The target is a winged helix-turn-helix domain-containing protein from Bacteroidota, possibly represented here by a single domain. The binder is a 114-residue nanobody, numbered sequentially along its chain. Structures are modelled, and each mutation's effect is deduced from the predicted quality of the interface rather than measured.

Target: MVKLIGTNAGLVWRALSKAGRMSVKELKKETKLRADKELFAAIGWLAKEGKLESEEKDSEIYFWLS

Starting nanobody: QVQLVESGGGLVQAEGSLRLSCLVSGDTDFDVQKGWYRQAPGKQREFVARIYGNGKTEYADSVRGRFTISKDNSKKTLYLQMGSLQPEDTAVYYCRLLAFDSYWGQGTQVTVSS

Co-folded model of the target and the binder:
């Protein structure tokens, strides 16, 4: 589980590094992490590392690298 | 190790132009978010411009329309073309590579005289 989360965090990081700001929907598509549990565990890993910023707009959550 | 080396700084008159370069060497992925920051005396380091792996760019409002960020993946080099320079652009300019670890260059001085 922990190693999978680290791998998935790498996918999210790479998507944001390549294309910039993304919504949750865009991140699911780009990373192919379809389950909220998988995606948000990866996001949580990056947030704990201080790698992410976020905002909520129009009921969507957006992320980008800090 | 990873090194970022800025060049192209110097003294230039107002309304002049400079082109900064940042050569990235070492074992790291260059196809990541990267950019330029600057620090004027007595001020905090501030964002100037960034470019993403896919080529999308973003600029600070203070430089939009005057500066252009670009990259050459084959040379692992990041550029900043600075036009219409003003005295308030005087600062040390730093390149940043936002790989998983963030890497910074040592900076290059840009001085714009009136």
């Amino acid at each position: 589980m922990v190693k999978l989360i680290g791998t998935n965090a790498g996918l999210v990081w790479r998507a944001l590094s390549k294309a910039g700001r993304m919504s949750v929907k865009e991140l699911k598509k780009e990373t192919k992490l379809r389950a909220d549990k998988e995606l948000f565990a990866a996001i949580g890993w990056l947030a704990k590392e201080g790698k992410l910023e976020s905002e909520e707009k129009d009921s969507e959550i957006y992320f980008w690298l800090s | 190790q990873v090194q970022l080396v800025e060049s192209g700084g110097g003294l230039v008159q107002a309304e002049g132009s400079l082109r900064l370069s940042c050569l990235v060497s070492g074992d790291t992925d260059f196809d990541v978010q990267k950019g330029w920051y600057r620090q004027a005396p007595g001020k905090q380091r501030e964002f100037v411009a960034r470019i993403y792996g896919n080529g999308k760019t973003e600029y600070a409002d203070s430089v939009r329309g005057r500066f252009t960020i670009s990259k050459d993946n084959s040379k692992k080099t990041l550029y900043l073309q600075m036009g219409s320079l003003q005295p308030e652009d005087t600062a040390v300019y730093y390149c940043r590579l936002l790989a998983f670890d963030s890497y910074w260059g040592q900076g290059t001085q840009v001085t714009v005289s009136s």

The site on the target comprises a helical stretch from Trp13 to Ala19, further helical residues Leu46 and Glu49, strand residue Leu65, and loop residues Gly20, Lys51 and Ser66. The starting nanobody is the first baseline.

## Round 1

Under p.Gly53Asp + p.Leu98Gly, predicted affinity moves downward. In the baseline, Gly53 of CDR2 makes main-chain hydrogen bonds with target Ser17 and Lys18, and Leu98 of CDR3 rests against target Leu65. The variant cannot be placed reliably, and the two mutations' effects cannot be separated.

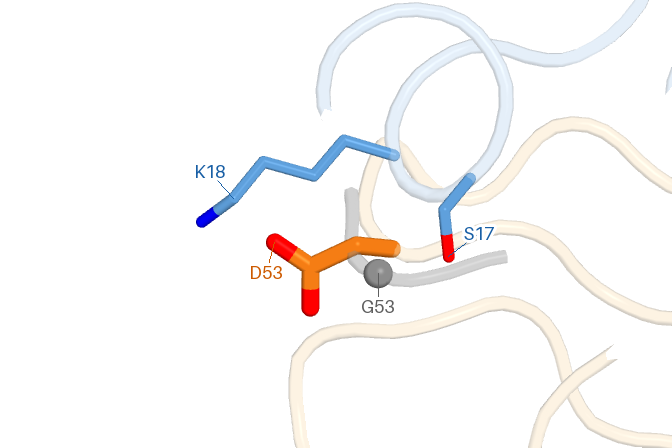
p.Gly53Asp beside target Ser17 and Lys18, with the old side chain gray, the new one orange and target residues blue. Throughout, dashed lines are the polar contacts of just the one model drawn; some don't hold up in repeat predictions, and the text doesn't count them.

## Round 2

As a variant of the baseline, p.Asp29Ser + p.Gly53Thr is predicted to be a stronger binder. Asp29 of CDR1 only grazes target Arg14, and Ser29 makes no lasting contact. Thr53 keeps the main-chain bond to target Ser17 and lies against target Lys18, offering a side-chain surface that glycine lacks. Binder Leu98 also reaches target Ser66, while binder Asp31 loses its salt bridge to target Lys18. Both mutations enter the baseline.

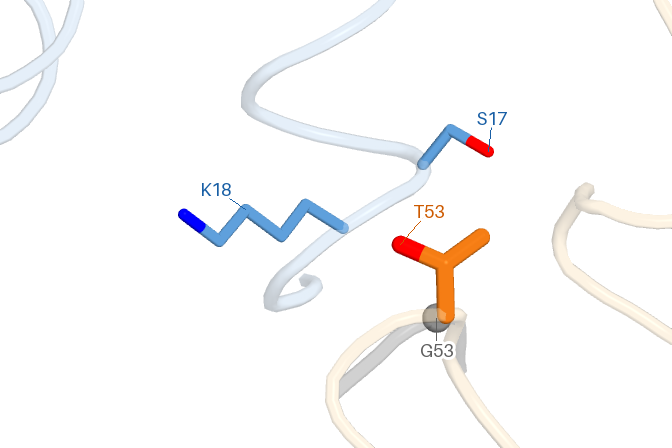
p.Gly53Thr with target Ser17 and Lys18.

## Round 3

The predicted outcome of p.Thr53Gly is a loss of binding. Glycine bonds to the backbone of target Lys18 but gives up threonine's contact with that residue and its bond to target Ser17. Binder Gln33 gains a main-chain bond to that serine, while Leu98 leaves target Ser66. Because Ser29 stays, this reversion shows that Thr53 itself contributes. Threonine is kept.

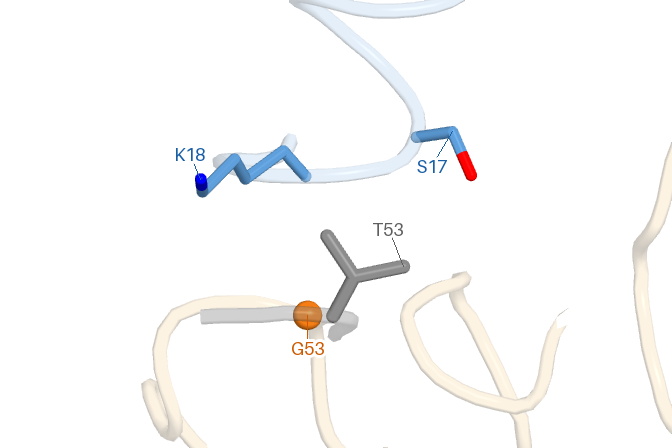
p.Thr53Gly with target Ser17 and Lys18.

## Round 4

Under p.Arg96His, modelled affinity rises. Arg96 of CDR3 hydrogen-bonds to the backbone of target Ser66, whereas histidine has no persistent contact, so the contacts do not explain the gain. Removing a positive charge near a lysine-rich target may help. His96 joins the baseline.

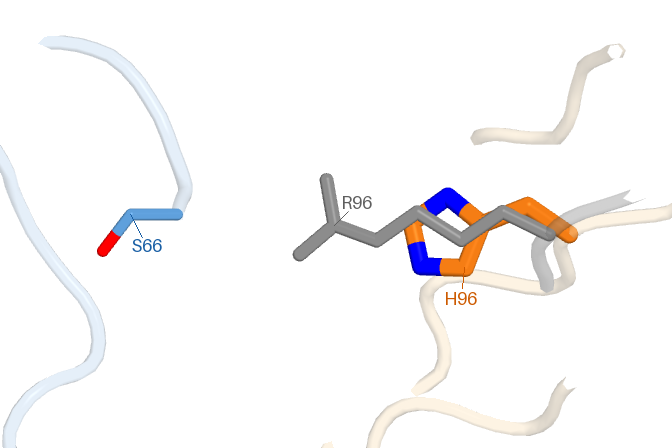
p.Arg96His near target Ser66.

## Round 5

The p.Phe100Tyr variant is expected to bind more strongly than the baseline. Phe100 of CDR3 lies against target Trp13, Trp45 and Lys51, with a backbone hydrogen bond to the lysine. Tyrosine retains the Trp13 and Lys51 interactions and trades Trp45 for contact and a hydrogen bond with target Glu49. Its hydroxyl plausibly suits this acidic edge of an aromatic patch. Tyr100 is carried forward.

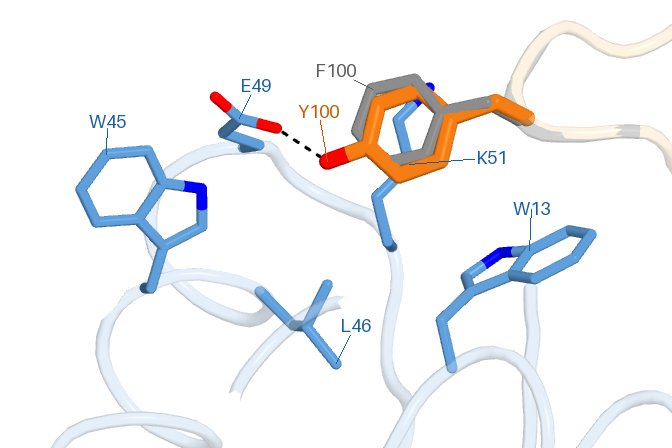
p.Phe100Tyr among target Trp13, Trp45, Leu46, Glu49 and Lys51.

## Round 6

The computed outcome of p.Asp31Gly + p.Tyr100His is a large loss of binding. In the baseline, Asp31 of CDR1 makes a backbone hydrogen bond to target Arg14, and Tyr100 spans target Trp13, Glu49 and Lys51. The variant has no dependable binding orientation. Either a more flexible CDR1 or a smaller, more polar ring could be responsible.

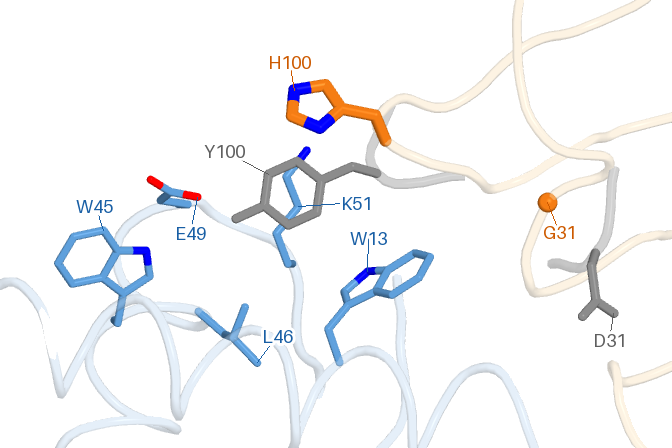
p.Tyr100His in the variant also carrying p.Asp31Gly, overlaid on the earlier pose with target Trp13, Trp45, Leu46, Glu49 and Lys51.

## Round 7

Under p.Tyr100Trp, predicted affinity moves upward. Tryptophan keeps the contacts with target Trp13, Glu49 and Lys51, including the backbone bond to the lysine, and extends to target Leu46. The hydrogen bond to target Glu49 disappears, as does a salt bridge from binder Asp101 to target Lys51. Broader nonpolar coverage appears to outweigh both. Trp100 enters the baseline.

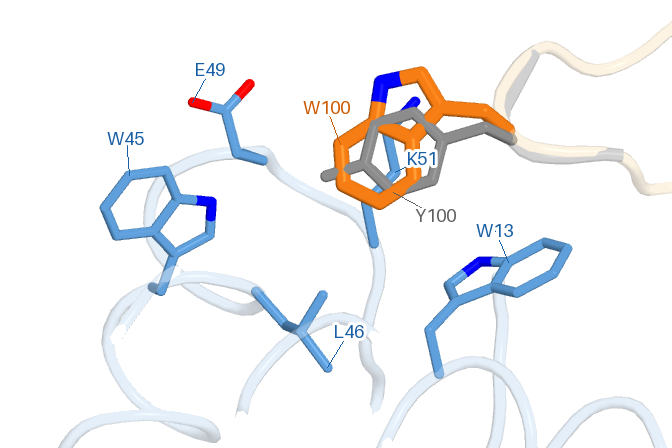
p.Tyr100Trp among target Trp13, Trp45, Leu46, Glu49 and Lys51.

## Round 8

Relative to the baseline, p.Asp31Ser is predicted to be a much weaker binder. The backbone bond to target Arg14 is lost, and neighbouring binder Val32 leaves target Trp13. Aspartate may hold CDR1 in a shape that supports both contacts.

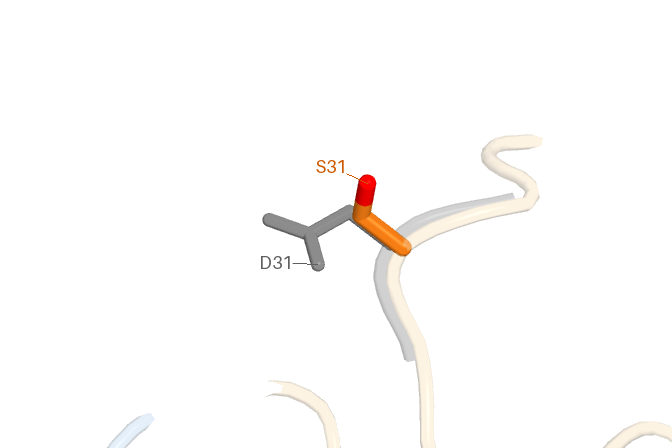
p.Asp31Ser, with no target residue near enough to be drawn.

## Round 9

The expected outcome of p.Leu98Phe is a large loss of binding. Both side chains meet target Leu65 and Ser66, so the contacts leave the drop unexplained. A bulky, rigid ring may fit less well than leucine.

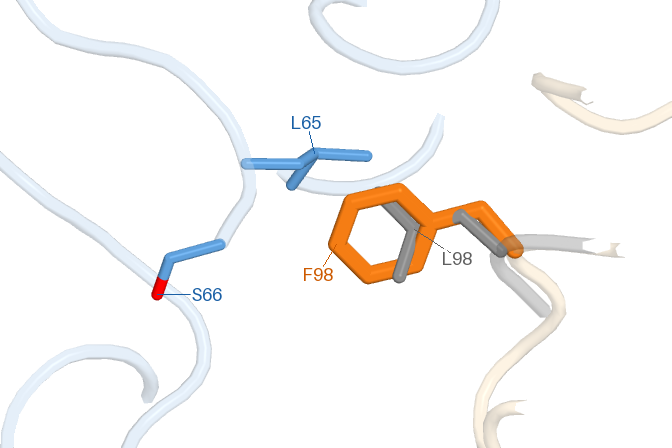
p.Leu98Phe with target Leu65 and Ser66.

## Round 10

Under p.Val32Ile + p.Lys56Leu, modelled affinity falls sharply. Val32 sits against target Trp13, whereas isoleucine only brushes that residue, Arg14 and Ser17. In CDR2, Lys56 hydrogen-bonds to the backbone of target Ala19, which leucine's side chain cannot do, and only slight contact remains. Binder Asn54 also loses its bond to the backbone of target Lys18. Neither mutation can be singled out.

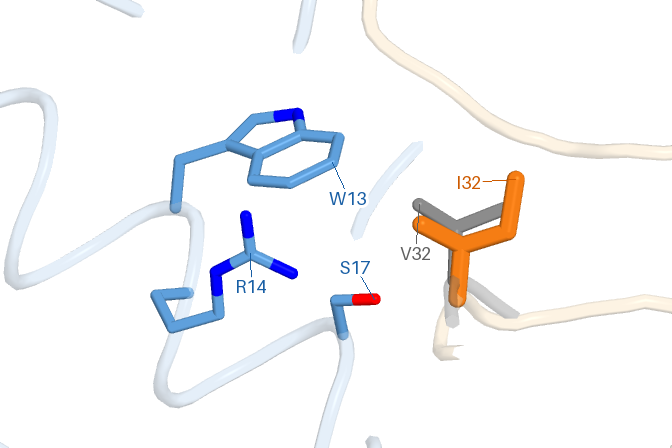
p.Val32Ile with target Trp13, Arg14 and Ser17.

## Round 11

As a variant of the baseline, p.Asp31Phe is a far weaker binder in the prediction. A large nonpolar ring replaces the small acid whose backbone bonds to target Arg14, and the complex becomes too uncertain to assign contacts. This again suggests a role for the aspartate side chain.

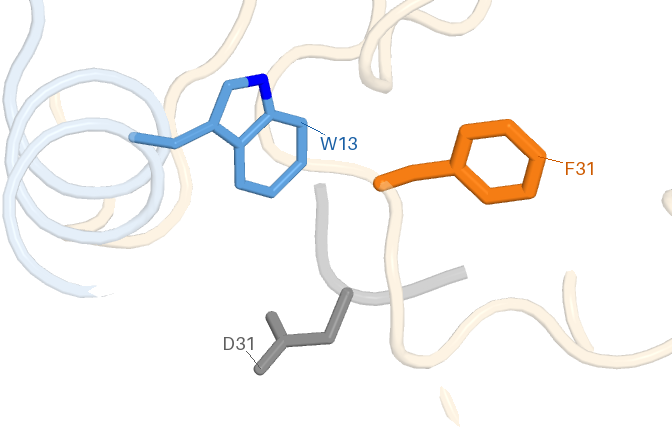
p.Asp31Phe overlaid on the earlier pose, with target Trp13.

## Round 12

The predicted outcome of p.Gln33His is a large loss of binding. This CDR1 position keeps its backbone bond to target Ser17, but binder Lys56 loses its bond to target Ala19. The ring may disturb the seating of nearby CDR2.

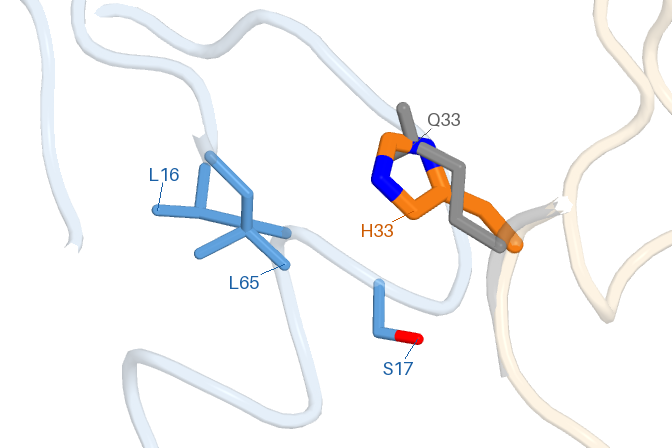
p.Gln33His with target Leu16, Ser17 and Leu65.

## Round 13

Under p.Tyr52Lys, computed affinity drops steeply. Tyr52 of CDR2 covers target Ala19 and Gly20, small residues that leave room for a flat ring. With lysine, no reliable arrangement emerges. A flexible cation probably replaces that surface poorly, especially near target Lys18 and Arg21.

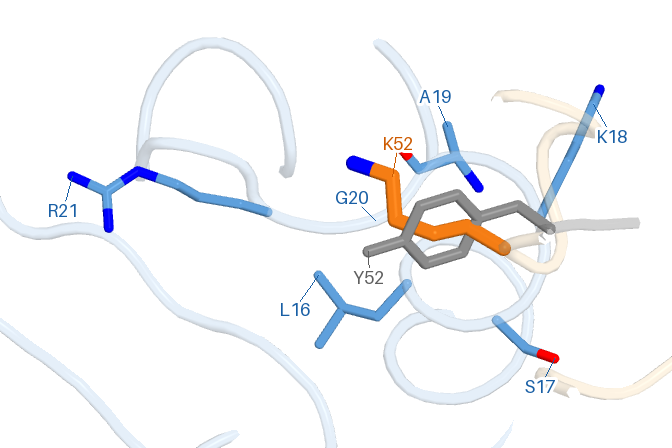
p.Tyr52Lys overlaid on the earlier pose, with target residues Leu16 through Arg21.

## Round 14

The p.Leu98Thr variant is predicted to bind more weakly than the baseline. The shorter, more polar threonine still meets target Leu65 but no longer reaches target Ser66. Together with the phenylalanine result, this suggests a preference for a medium-sized aliphatic side chain.

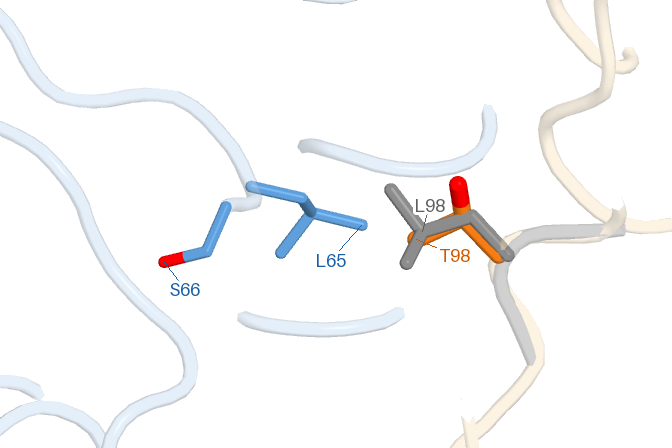
p.Leu98Thr with target Leu65 and Ser66.

## Round 15

The modelled outcome of p.Gln33Leu is a loss of binding. The backbone bond to target Ser17 survives, but binder Val32 leaves target Trp13, and binder Thr53 loses both its main-chain bond and its packing with target Lys18. As with histidine, the losses appear elsewhere, suggesting that glutamine helps position the surrounding loops.

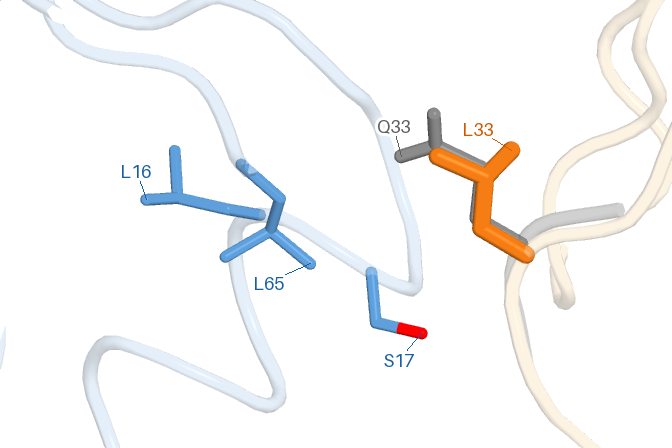
p.Gln33Leu with target Leu16, Ser17 and Leu65.

## Round 16

Under p.Asp31Val, predicted affinity moves far downward. The baseline's backbone bond to target Arg14 cannot be followed in the variant, whose placement is uncertain. Serine, phenylalanine and valine differ in size and polarity but all lack the carboxylate, which may shape CDR1 or complement basic target Arg14 and Lys18.

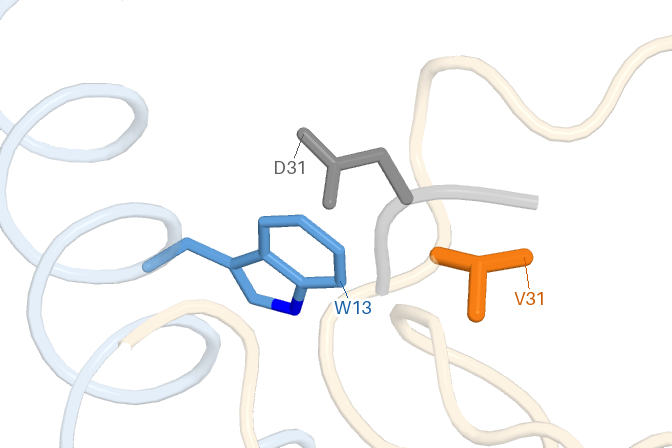
p.Asp31Val overlaid on the earlier pose, with target Trp13.

## Round 17

Against the baseline, p.Val32Gln is expected to be a much weaker binder. The longer, polar glutamine abandons target Trp13 and only skims target Ser17. Binder Asp31, Thr53 and Asn54 lose hydrogen bonds to target Arg14, Ser17 and Lys18, respectively, and a restored salt bridge from binder Asp101 to target Lys51 does not compensate. Valine's compact fit probably steadies this network.

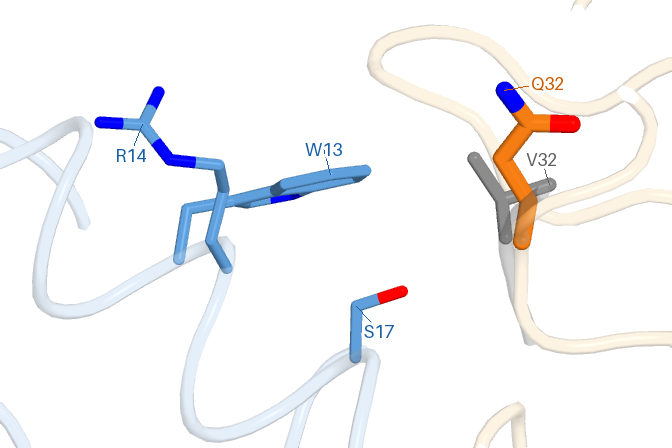
p.Val32Gln with target Trp13, Arg14 and Ser17.

## Final design and target preferences

The best design is the baseline from round 7, carrying p.Asp29Ser + p.Gly53Thr + p.Arg96His + p.Phe100Trp relative to the start. Its predicted binding is far stronger than the starting nanobody's, and its interface is modelled with confidence.

Final nanobody: QVQLVESGGGLVQAEGSLRLSCLVSGDTSFDVQKGWYRQAPGKQREFVARIYTNGKTEYADSVRGRFTISKDNSKKTLYLQMGSLQPEDTAVYYCHLLAWDSYWGQGTQVTVSS

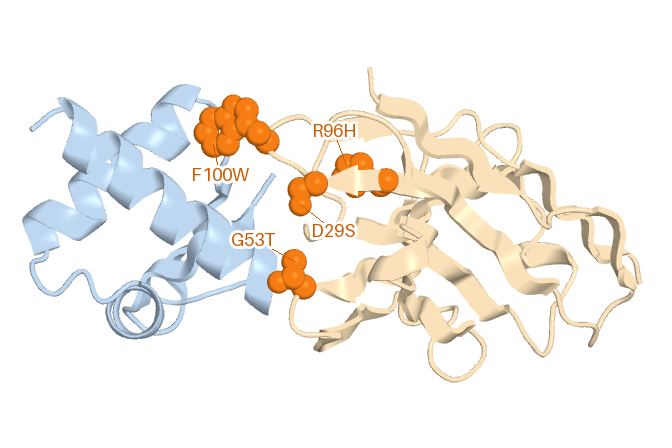
The final complex, with the target pale blue, the binder pale orange and side chains that differ from the start as orange spheres.

In CDR3, the predictions favor a large aromatic at position 100, ideally tryptophan, against target Trp13, Leu46, Glu49 and Lys51. They also favor leucine at 98 beside target Leu65 and Ser66, and histidine over arginine at 96.

In CDR2, they favor Tyr52 over target Ala19 and Gly20, and the small, branched Thr53 at target Ser17 and Lys18. Binder Asn54 and Lys56 add hydrogen bonds to the target backbone, although neither is tested alone. In CDR1, they favor acidic Asp31, compact Val32 against target Trp13, and polar Gln33 at target Ser17.

The predictions argue against removing the acid at binder position 31, enlarging 32, replacing glutamine at 33, putting lysine at 52, or making 98 bulkier or smaller. Positions that bond to the target through their backbone should not be assumed free to vary.